# An antibody Fv against the cell division protein ZapA

The surface this antibody covers on ZapA, from an unclassified Prevotella, combines a largely polar helical face with neighbouring strands and loops, where tyrosines lie among charged side chains.

Target sequence: MRKLFKNKEKKHLKIHIYEWDIDVYVPENEEQRYIKAAENVSQKIEAYMDIYVRQQYVPQKSYMEILLMTLLDIAVTSTEKERVLGFNKFWRRINNIIKNK

Starting Fv: VH: QVQLVQSGAEVKKPGSSVKVSCKAFGGTFINFAYSWVRQAPGQGLEWMGRIIPLLDLTNYAQKFQGRVTLIADKSTNTAYMELSSLRSEDTAVYYCAGMERATGEPRKIIWGQGTMVTVSS VL: DIQMTQSPSSLSASVGDRVTITCRASQGINIELAWYQQKPEKAPKSLIYAASRLQSGVPSRFSGSGSGTDFTLTISSLQPEDFATYYCQQYMSFPFTFGGGTKVEIK

Modelled complex:
Amino acid sequence: MRKLFKNKEKKHLKIHIYEWDIDVYVPENEEQRYIKAAENVSQKIEAYMDIYVRQQYVPQKSYMEILLMTLLDIAVTSTEKERVLGFNKFWRRINNIIKNK
Amino acid sequence: QVQLVQSGAEVKKPGSSVKVSCKAFGGTFINFAYSWVRQAPGQGLEWMGRIIPLLDLTNYAQKFQGRVTLIADKSTNTAYMELSSLRSEDTAVYYCAGMERATGEPRKIIWGQGTMVTVSS
Amino acid sequence: DIQMTQSPSSLSASVGDRVTITCRASQGINIELAWYQQKPEKAPKSLIYAASRLQSGVPSRFSGSGSGTDFTLTISSLQPEDFATYYCQQYMSFPFTFGGGTKVEIK
């Protein structure tokens, strides 16, 4: 019997991302994977808020723009080859923006 | 559960500096952002700045820019706030406040007990 | 800087009363607002975040509402342990400014 095809038994999970809750249905025993992913997403949203909203950087980004930037960042870094380099490149850029005075 | 313990009360002369420590117990130091907030006697709360140890990233209120330095020491799980060129109006209780954001949990803010700094001749 | 104007600066009320405290931001902060309770000689305690979300362990008699510039903290039935000073704080943009506080006294 292949375990892959029995994952249609899904559990309801309420996931907190930044300041929002979403309701998702996840395969049994996948809860921690979804929770970890949401944690990573929330950290990226927080970082983009810090740069483009909280610094009163002009023009300020809207929540929608912050979410789209986070989505794009995740899409770009989903390739295994860029996982580590993408993270370092992202934070180097953040530090350059903050320290540019 | 995470607990923040601050250094003891200090009495300082005008023109000197103070360095207040905030040690984290029972959690992952690197996962928090640490804010520093002060309260003069009989007054309200005043935000001074924030440090994110994971990113080595600091933000200061303009009022304190140039006088405050926030430091994170990952090897001792301790955040520091250094305030220089002290004046009598810097007499206050200084708080550290840590915030961790985790999926599925509400925003959780942990406060230190406060450190009284008295600046007098 | 975003200024947070809190009103009233103090109030007196009886046990069981409904208490309302307001906080106004000088510019839009969406829902990036927190409420704190501070008792004498103690560190602040978080009550509400994101304008309306109750922190775990906070009694349900506390509620928050508002978005944009106008925010309200409500205590539906004041209890003796609610004698404290209450602060709002915006965390939309640096510096994360506090309101001036509202001292709640029990008559």
């Amino acid at each position: 019997m292949r375990k892959l095809f029995k994952n249609k038994e899904k559990k309801h999970l309420k996931i907190h991302i930044y300041e929002w809750d979403i309701d998702v249905y996840v395969p049994e025993n996948e809860e921690q994977r979804y929770i970890k992913a949401a944690e990573n997403v929330s950290q990226k949203i927080e970082a983009y808020m810090d740069i483009y909203v909280r610094q009163q950087y002009v023009p300020q980004k809207s929540y929608m723009e912050i979410l789209l930037m986070t989505l794009l960042d995740i899409a770009v870094t989903s390739t295994e080859k860029e996982r580590v380099l993408g993270f370092n490149k992202f934070w180097r850029r953040i530090n350059n923006i903050i320290k540019n005075k | 559960q995470v607990q923040l313990v601050q250094s003891g009360a200090e009495v300082k002369k005008p023109g000197s500096s103070v360095k207040v420590s905030c040690k984290a117990f029972g959690g992952t130091f690197i996962n928090f952002a640490y804010s520093w907030v002060r309260q003069a006697p009989g007054q309200g709360l005043e935000w001074m700045g924030r440090i994110i140890p994971l990113l080595d990233l600091t933000n200061y209120a303009q009022k304190f820019q140039g006088r405050v330095t926030l430091i994170a020491d990952k090897s001792t799980n301790t955040a520091y706030m250094e305030l220089s060129s002290l004046r009598s109006e810097d007499t206050a209780v200084y708080y550290c406040a840590g915030m961790e954001r985790a999926t599925g949990e509400p925003r959780k803010i942990i406060w230190g007990q406060g450190t009284m700094v008295t600046v007098s001749s | 800087d975003i200024q947070m104007t809190q009103s009233p600066s103090s109030l007196s009320a009886s046990v069981g009363d409904r208490v309302t405290i307001t906080c106004r931001a000088s510019q839009g902060i969406n829902i990036e607002l927190a409420w704190y309770q501070q008792k004498p000689e103690k560190a602040p305690k978080s009550l509400i975040y994101a304008a309306s979300r109750l922190q775990s362990g906070v009694p349900s008699r506390f509620s928050g509402s508002g978005s944009g510039t106008d925010f309200t903290l409500t205590i539906s039935s004041l209890q003796p342990e609610d004698f404290a000073t209450y602060y709002c704080q915006q965390y939309m943009s640096f510096p994360f400014t506090f309101g001036g506080g509202t001292k709640v006294e029990i008559k």

Every structure and outcome here comes from computation, and none from measurement. Each mutant is built on and compared with the reference, the best design so far. Numbering is sequential along each chain. Binder residues are marked heavy-chain or light-chain; all others are ZapA's.

## Proline in place of heavy-chain Ala102, alanine in place of heavy-chain Gly104, phenylalanine in place of light-chain Glu32

This mutant scores above the starting design. In CDR-H3, proline settles against Tyr18, Ser42 and Glu46, where its predecessor had no lasting contact; the new alanine only grazes ZapA. In CDR-L1, phenylalanine gives up hydrogen bonds to Tyr18 and Tyr63 but still packs against both, adds Met49 and removes a negative charge near Glu19. The swaps share the credit, and all carry forward.

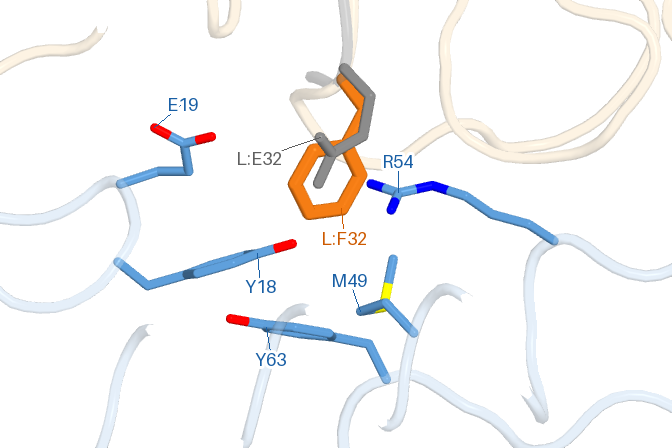
Phenylalanine (orange) in place of light-chain Glu32 (gray), with ZapA's Tyr18, Glu19, Met49, Arg54 and Tyr63 (blue). Throughout, dashed lines are the polar contacts of just the one model drawn; some don't hold up in repeat predictions, and the text doesn't count them.

## Asparagine in place of heavy-chain Ile52

This CDR-H2 swap is predicted to strengthen binding. Isoleucine merely brushes Asp50, whereas asparagine hydrogen-bonds to it, probably because an amide suits a carboxylate better than a hydrocarbon does. Heavy-chain Leu55 and heavy-chain Leu57 also close on Asp50, although heavy-chain Arg101 loses its salt bridge there. The mutant becomes the reference.

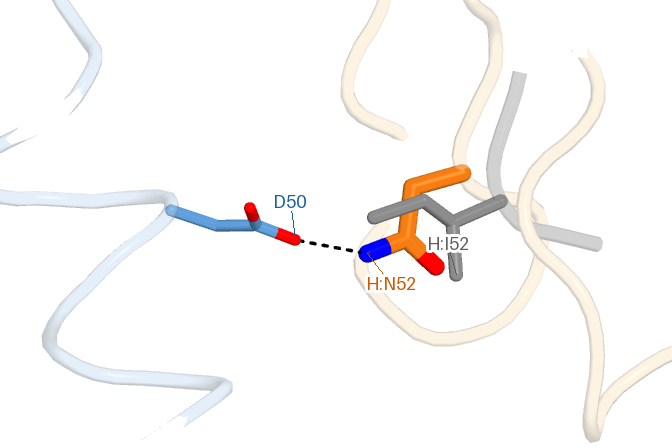
Asparagine in place of heavy-chain Ile52, with Asp50.

## Isoleucine in place of light-chain Phe32

The mutant is a poorer predicted binder. Phenylalanine lies against Tyr18, Glu19, Met49 and Tyr63, while isoleucine reaches only Glu19. Hydrophobicity alone seems insufficient without the broad ring, and phenylalanine stays.

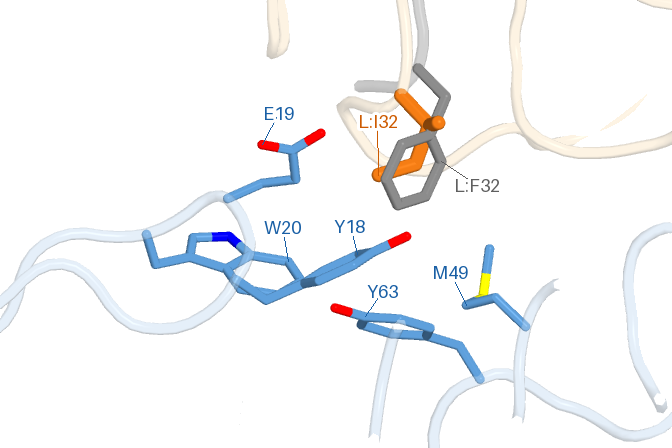
Isoleucine in place of light-chain Phe32, with Tyr18, Glu19, Met49 and Tyr63.

## Serine in place of heavy-chain Ala104

The swap scores about level with the reference and is not kept. Both small residues skim His16, Ile35 and Glu39, and the hydroxyl finds no partner.

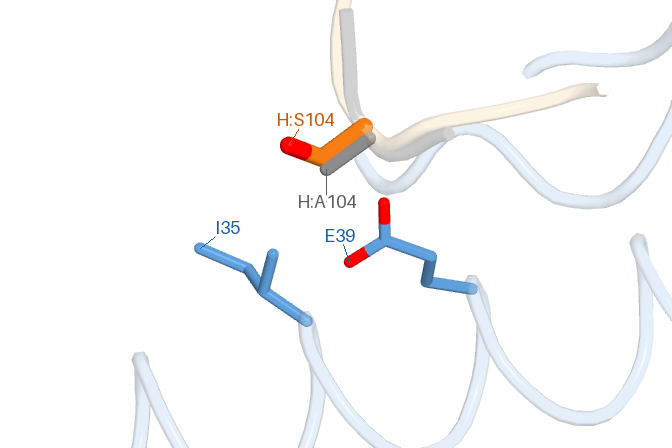
Serine in place of heavy-chain Ala104, with Ile35 and Glu39.

## Isoleucine in place of heavy-chain Pro102, glutamine in place of light-chain Phe32, serine in place of light-chain Tyr91

Together these score far below the reference. Isoleucine touches Gln43 but abandons proline's seat on Tyr18, Ser42 and Glu46. Glutamine trades aromatic packing for hydrogen bonds to Arg54 and Tyr63. Serine, in CDR-L3, keeps the backbone bond to Arg54 but drops tyrosine's hydrogen bond to Glu19. Lost packing plausibly outweighs the new polar contacts, though no single swap can be blamed.

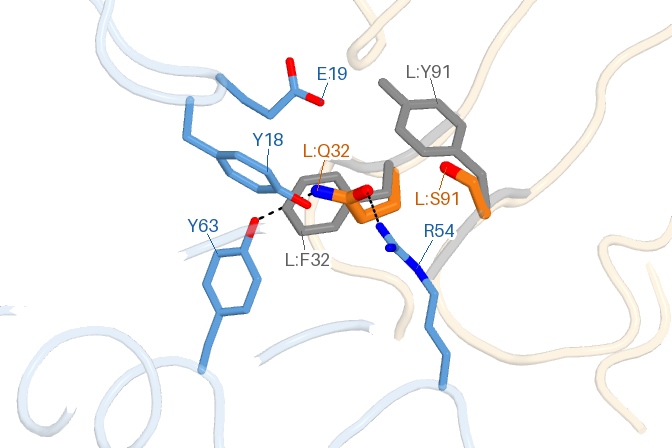
Glutamine in place of light-chain Phe32 and serine in place of light-chain Tyr91, with Tyr18, Glu19, Arg54 and Tyr63, the old binder overlaid on the new pose.

## Leucine in place of heavy-chain Arg107, phenylalanine in place of light-chain Met92

The pair underperforms in silico. Leucine forfeits the CDR-H3 arginine's salt bridges to Glu19 and Glu46 and finds no stable substitute. Phenylalanine, in CDR-L3, rests on Val53, which methionine only grazes, but this apparently cannot repay the lost charge pairing.

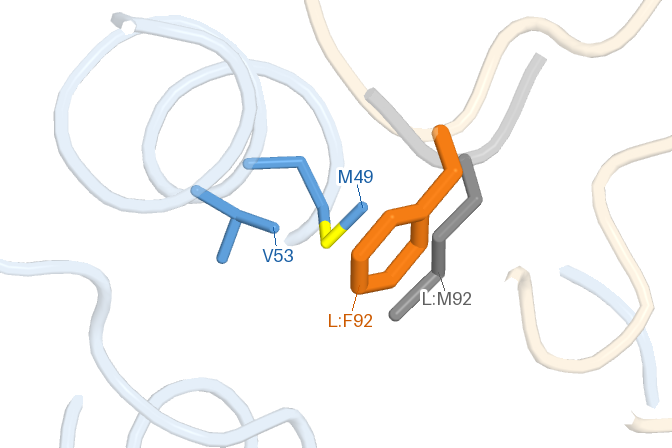
Phenylalanine in place of light-chain Met92, with Met49 and Val53.

## Methionine in place of light-chain Ile31

Predicted binding is essentially unchanged. This CDR-L1 side chain shifts from Trp20 to Tyr18, Glu19 and Tyr63. The wider contact brings no evident benefit, so isoleucine remains.

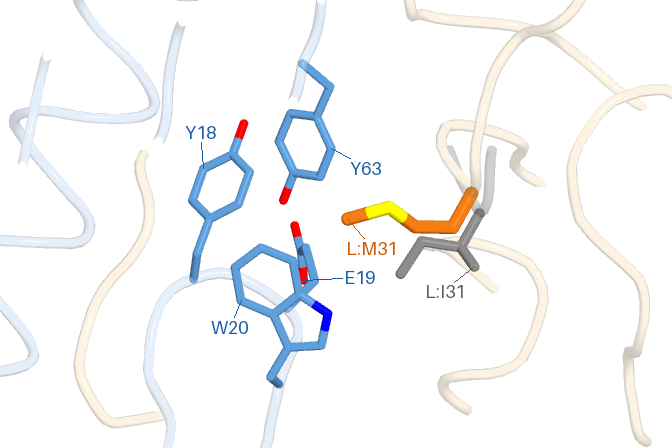
Methionine in place of light-chain Ile31, with Tyr18, Glu19, Trp20 and Tyr63.

## Isoleucine in place of both light-chain Arg53 and light-chain Ser93

This mutant roughly ties with the reference, which stands. In CDR-L2, arginine's hydrogen bond to His16 and salt bridge to Asp21 give way to packing against Glu19. In CDR-L3, contact moves from Arg54 to Gln60. Either the lost interactions matter little or the gains offset them.

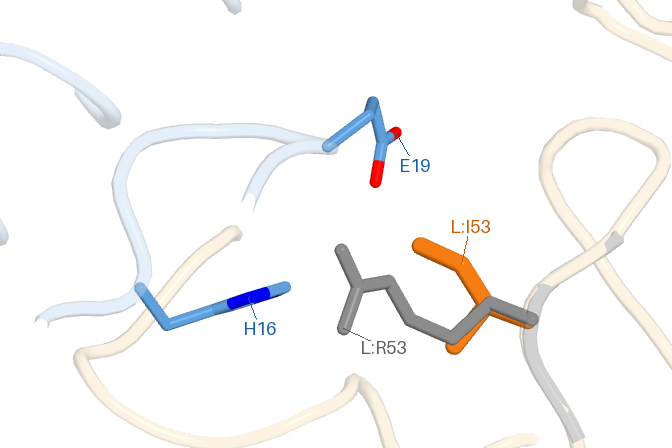
Isoleucine in place of light-chain Arg53, with His16 and Glu19, the old binder overlaid on the new pose.

## Lysine in place of heavy-chain Ala104

Lysine scores much as alanine does and is not adopted. Its longer chain leans on Ile35 but forms no salt bridge with nearby Glu39, suggesting a tolerant, peripheral position.

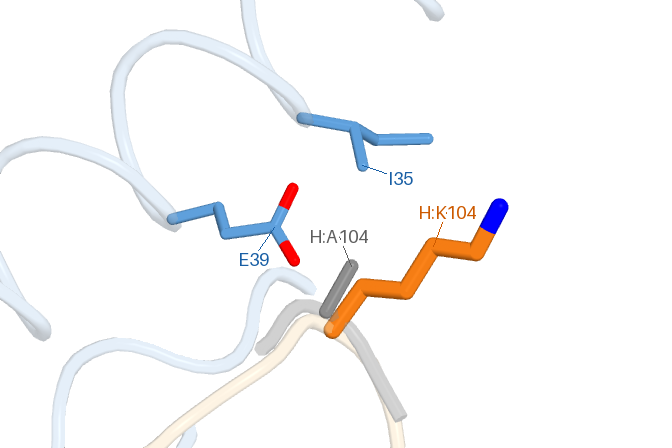
Lysine in place of heavy-chain Ala104, with Ile35 and Glu39.

## Tyrosine in place of both heavy-chain Asn52 and light-chain Phe94

These swaps are predicted to weaken binding. The heavy-chain tyrosine lies against Glu46 and loses asparagine's hydrogen bond to Asp50. The CDR-L3 tyrosine preserves phenylalanine's contacts and makes its own hydrogen bond to Asp50. Bonds to that aspartate may not be interchangeable, but neither swap is tested alone.

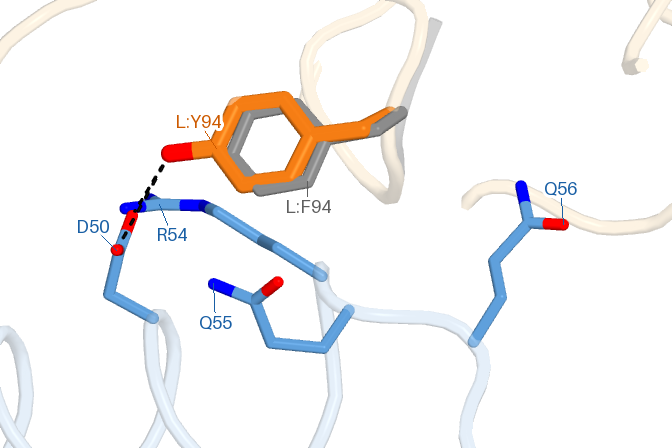
Tyrosine in place of light-chain Phe94, with Asp50, Arg54, Gln55 and Gln56.

## Aspartate in place of light-chain Ser93

Aspartate scores below the reference. Serine sits against Arg54; aspartate, despite its complementary charge, hydrogen-bonds to Gln60 instead. The backbone bond between light-chain Phe94 and Arg54 also disappears. That may be the real cost, since the earlier mutant with isoleucine here also leaves Arg54, yet keeps this bond and holds level.

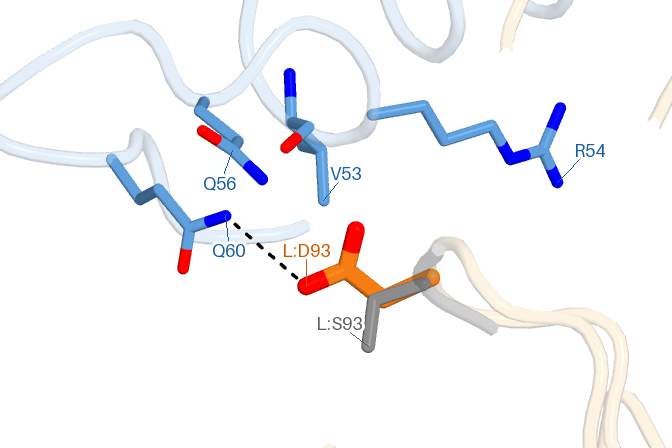
Aspartate in place of light-chain Ser93, with Val53, Arg54, Gln56 and Gln60.

## Asparagine in place of heavy-chain Pro106, tyrosine in place of light-chain Ala50

The mutant outperforms the reference in silico. In CDR-L2, alanine meets only Glu19, while tyrosine covers Tyr18 too. Heavy-chain Arg107 loses its salt bridge to Glu19. Neither proline nor asparagine steadily touches ZapA, so the added ring is the likelier cause, though an effect on CDR-H3 shape is possible. Both swaps enter the reference.

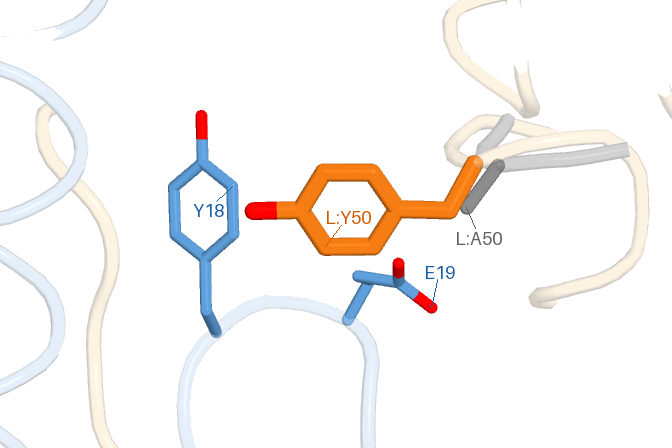
Tyrosine in place of light-chain Ala50, with Tyr18 and Glu19.

## Isoleucine in place of light-chain Asn30

The result is neither a better nor a poorer predicted binder. Either CDR-L1 residue rests against Tyr63, a contact seemingly indifferent to polarity. Asparagine stays.

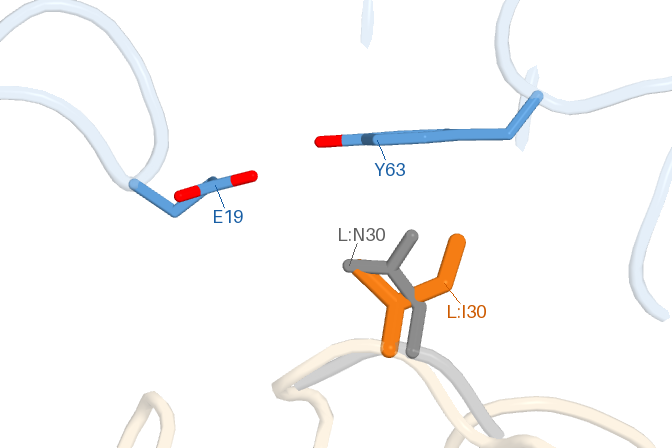
Isoleucine in place of light-chain Asn30, with Glu19 and Tyr63.

## Alanine in place of heavy-chain Pro102

This reversion is predicted to weaken binding greatly. Alanine retains Tyr18 but loses Ser42, Glu46 and the backbone hydrogen bond to Gln43. The lone swap isolates proline's value: its ring probably both fills this spot and holds the loop against the helix.

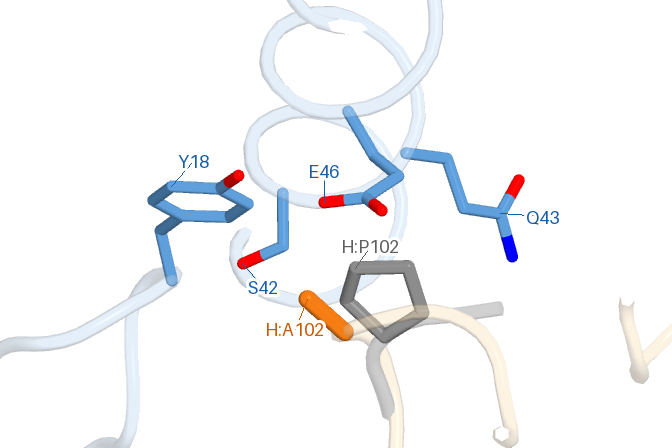
Alanine in place of heavy-chain Pro102, with Tyr18, Ser42, Gln43 and Glu46.

## Proline in place of heavy-chain Arg101, arginine in place of heavy-chain Pro102, asparagine in place of light-chain Arg53

This is a far poorer predicted binder. The relocated proline touches Ser42 and Gln43 without its predecessor's hydrogen bond to Gln43. The new arginine leaves the helix to bond with His16, Asp21 and the backbone of Tyr18 and Trp20. Asparagine loses Asp21 and scarcely reaches Glu19, and heavy-chain Arg107 releases Glu46. The loss fits a need for proline in its former place, though all the swaps may contribute.

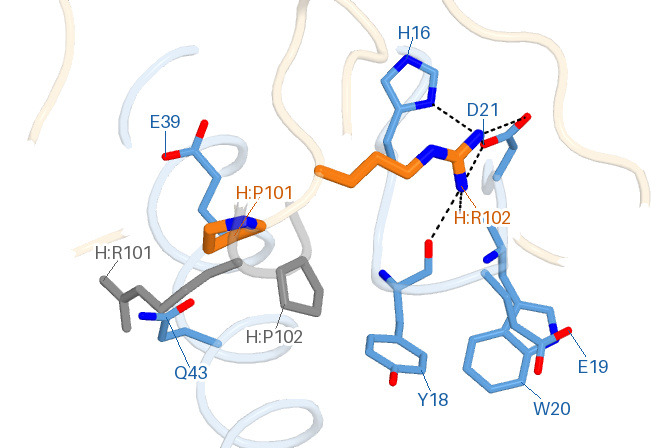
Proline in place of heavy-chain Arg101 and arginine in place of heavy-chain Pro102, with His16, Tyr18, Asp21 and Gln43, the old binder overlaid on the new pose.

## Serine in place of heavy-chain Ala104, on the updated reference

The mutant again scores about even and is set aside. Alanine now rests on Ile35, which serine only brushes, but that contact appears dispensable.

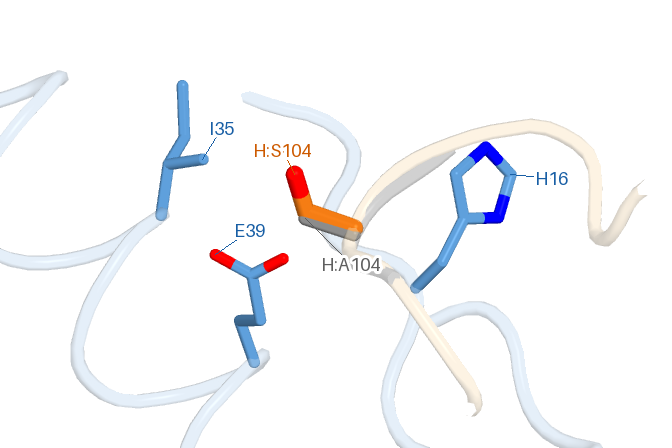
Serine in place of heavy-chain Ala104, with His16, Ile35 and Glu39.

## Tryptophan in place of heavy-chain Arg50, glutamine in place of light-chain Arg53

The pair underperforms severely in silico. In the reference, these arginines form salt bridges with Asp50 and Asp21, respectively. The mutant cannot be placed reliably on ZapA, so no new contacts explain the result. Because an earlier mutant tolerates losing the light-chain arginine, suspicion falls on the bulky CDR-H2 tryptophan.

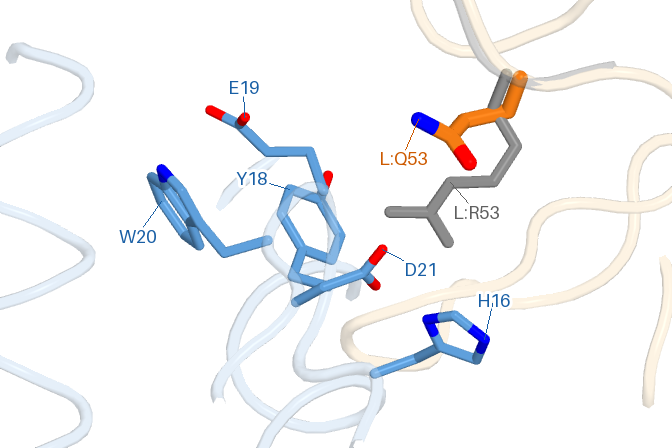
Glutamine in place of light-chain Arg53, with His16, Glu19 and Asp21, the mutant overlaid on the earlier design's pose.

## Histidine in place of heavy-chain Arg50

Histidine scores below the reference. Shorter and mostly uncharged, it makes no persistent contact. Arginine's salt bridge to Asp50 thus seems worth its proximity to the like-charged Arg54.

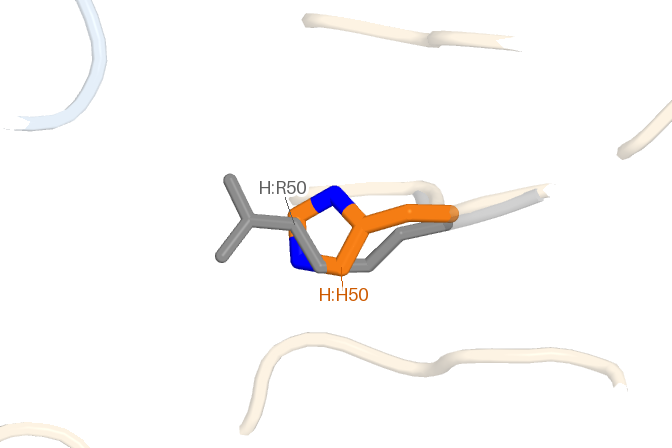
Histidine in place of heavy-chain Arg50, the old binder overlaid on the new pose, with no ZapA residue near enough to draw.

## The resulting design

The best design carries heavy-chain Asn52, Pro102, Ala104 and Asn106, together with light-chain Phe32 and Tyr50. It scores far above the start, and its interface is predicted with moderate confidence.

Final Fv: VH: QVQLVQSGAEVKKPGSSVKVSCKAFGGTFINFAYSWVRQAPGQGLEWMGRINPLLDLTNYAQKFQGRVTLIADKSTNTAYMELSSLRSEDTAVYYCAGMERPTAENRKIIWGQGTMVTVSS VL: DIQMTQSPSSLSASVGDRVTITCRASQGINIFLAWYQQKPEKAPKSLIYYASRLQSGVPSRFSGSGSGTDFTLTISSLQPEDFATYYCQQYMSFPFTFGGGTKVEIK

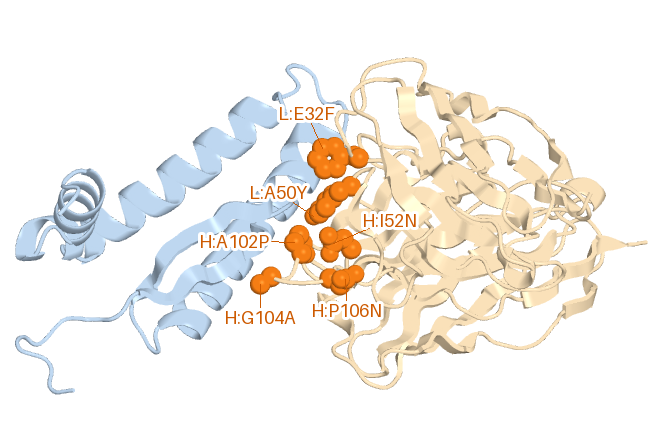
The final complex, with ZapA pale blue, the binder pale orange and side chains that differ from the start as orange spheres.

## What ZapA asks of a binder

The predictions favor rings around Tyr18: heavy-chain Pro102 against the helix, light-chain Phe32 reaching Met49 and Tyr63 and, less certainly, light-chain Tyr50. The helix's acidic residues prefer charged or polar partners, with heavy-chain Arg50 and heavy-chain Asn52 at Asp50, and probably heavy-chain Arg107 at Glu46. They also favor keeping CDR-L3 around Arg54, including the backbone bond from light-chain Phe94.

Heavy-chain position 104 and light-chain positions 30 and 31 tolerate the swaps tried, without gain. The predictions argue against replacing heavy-chain Pro102, removing the ring of light-chain Phe32, stripping Asp50 of its heavy-chain partners or putting aspartate at light-chain position 93.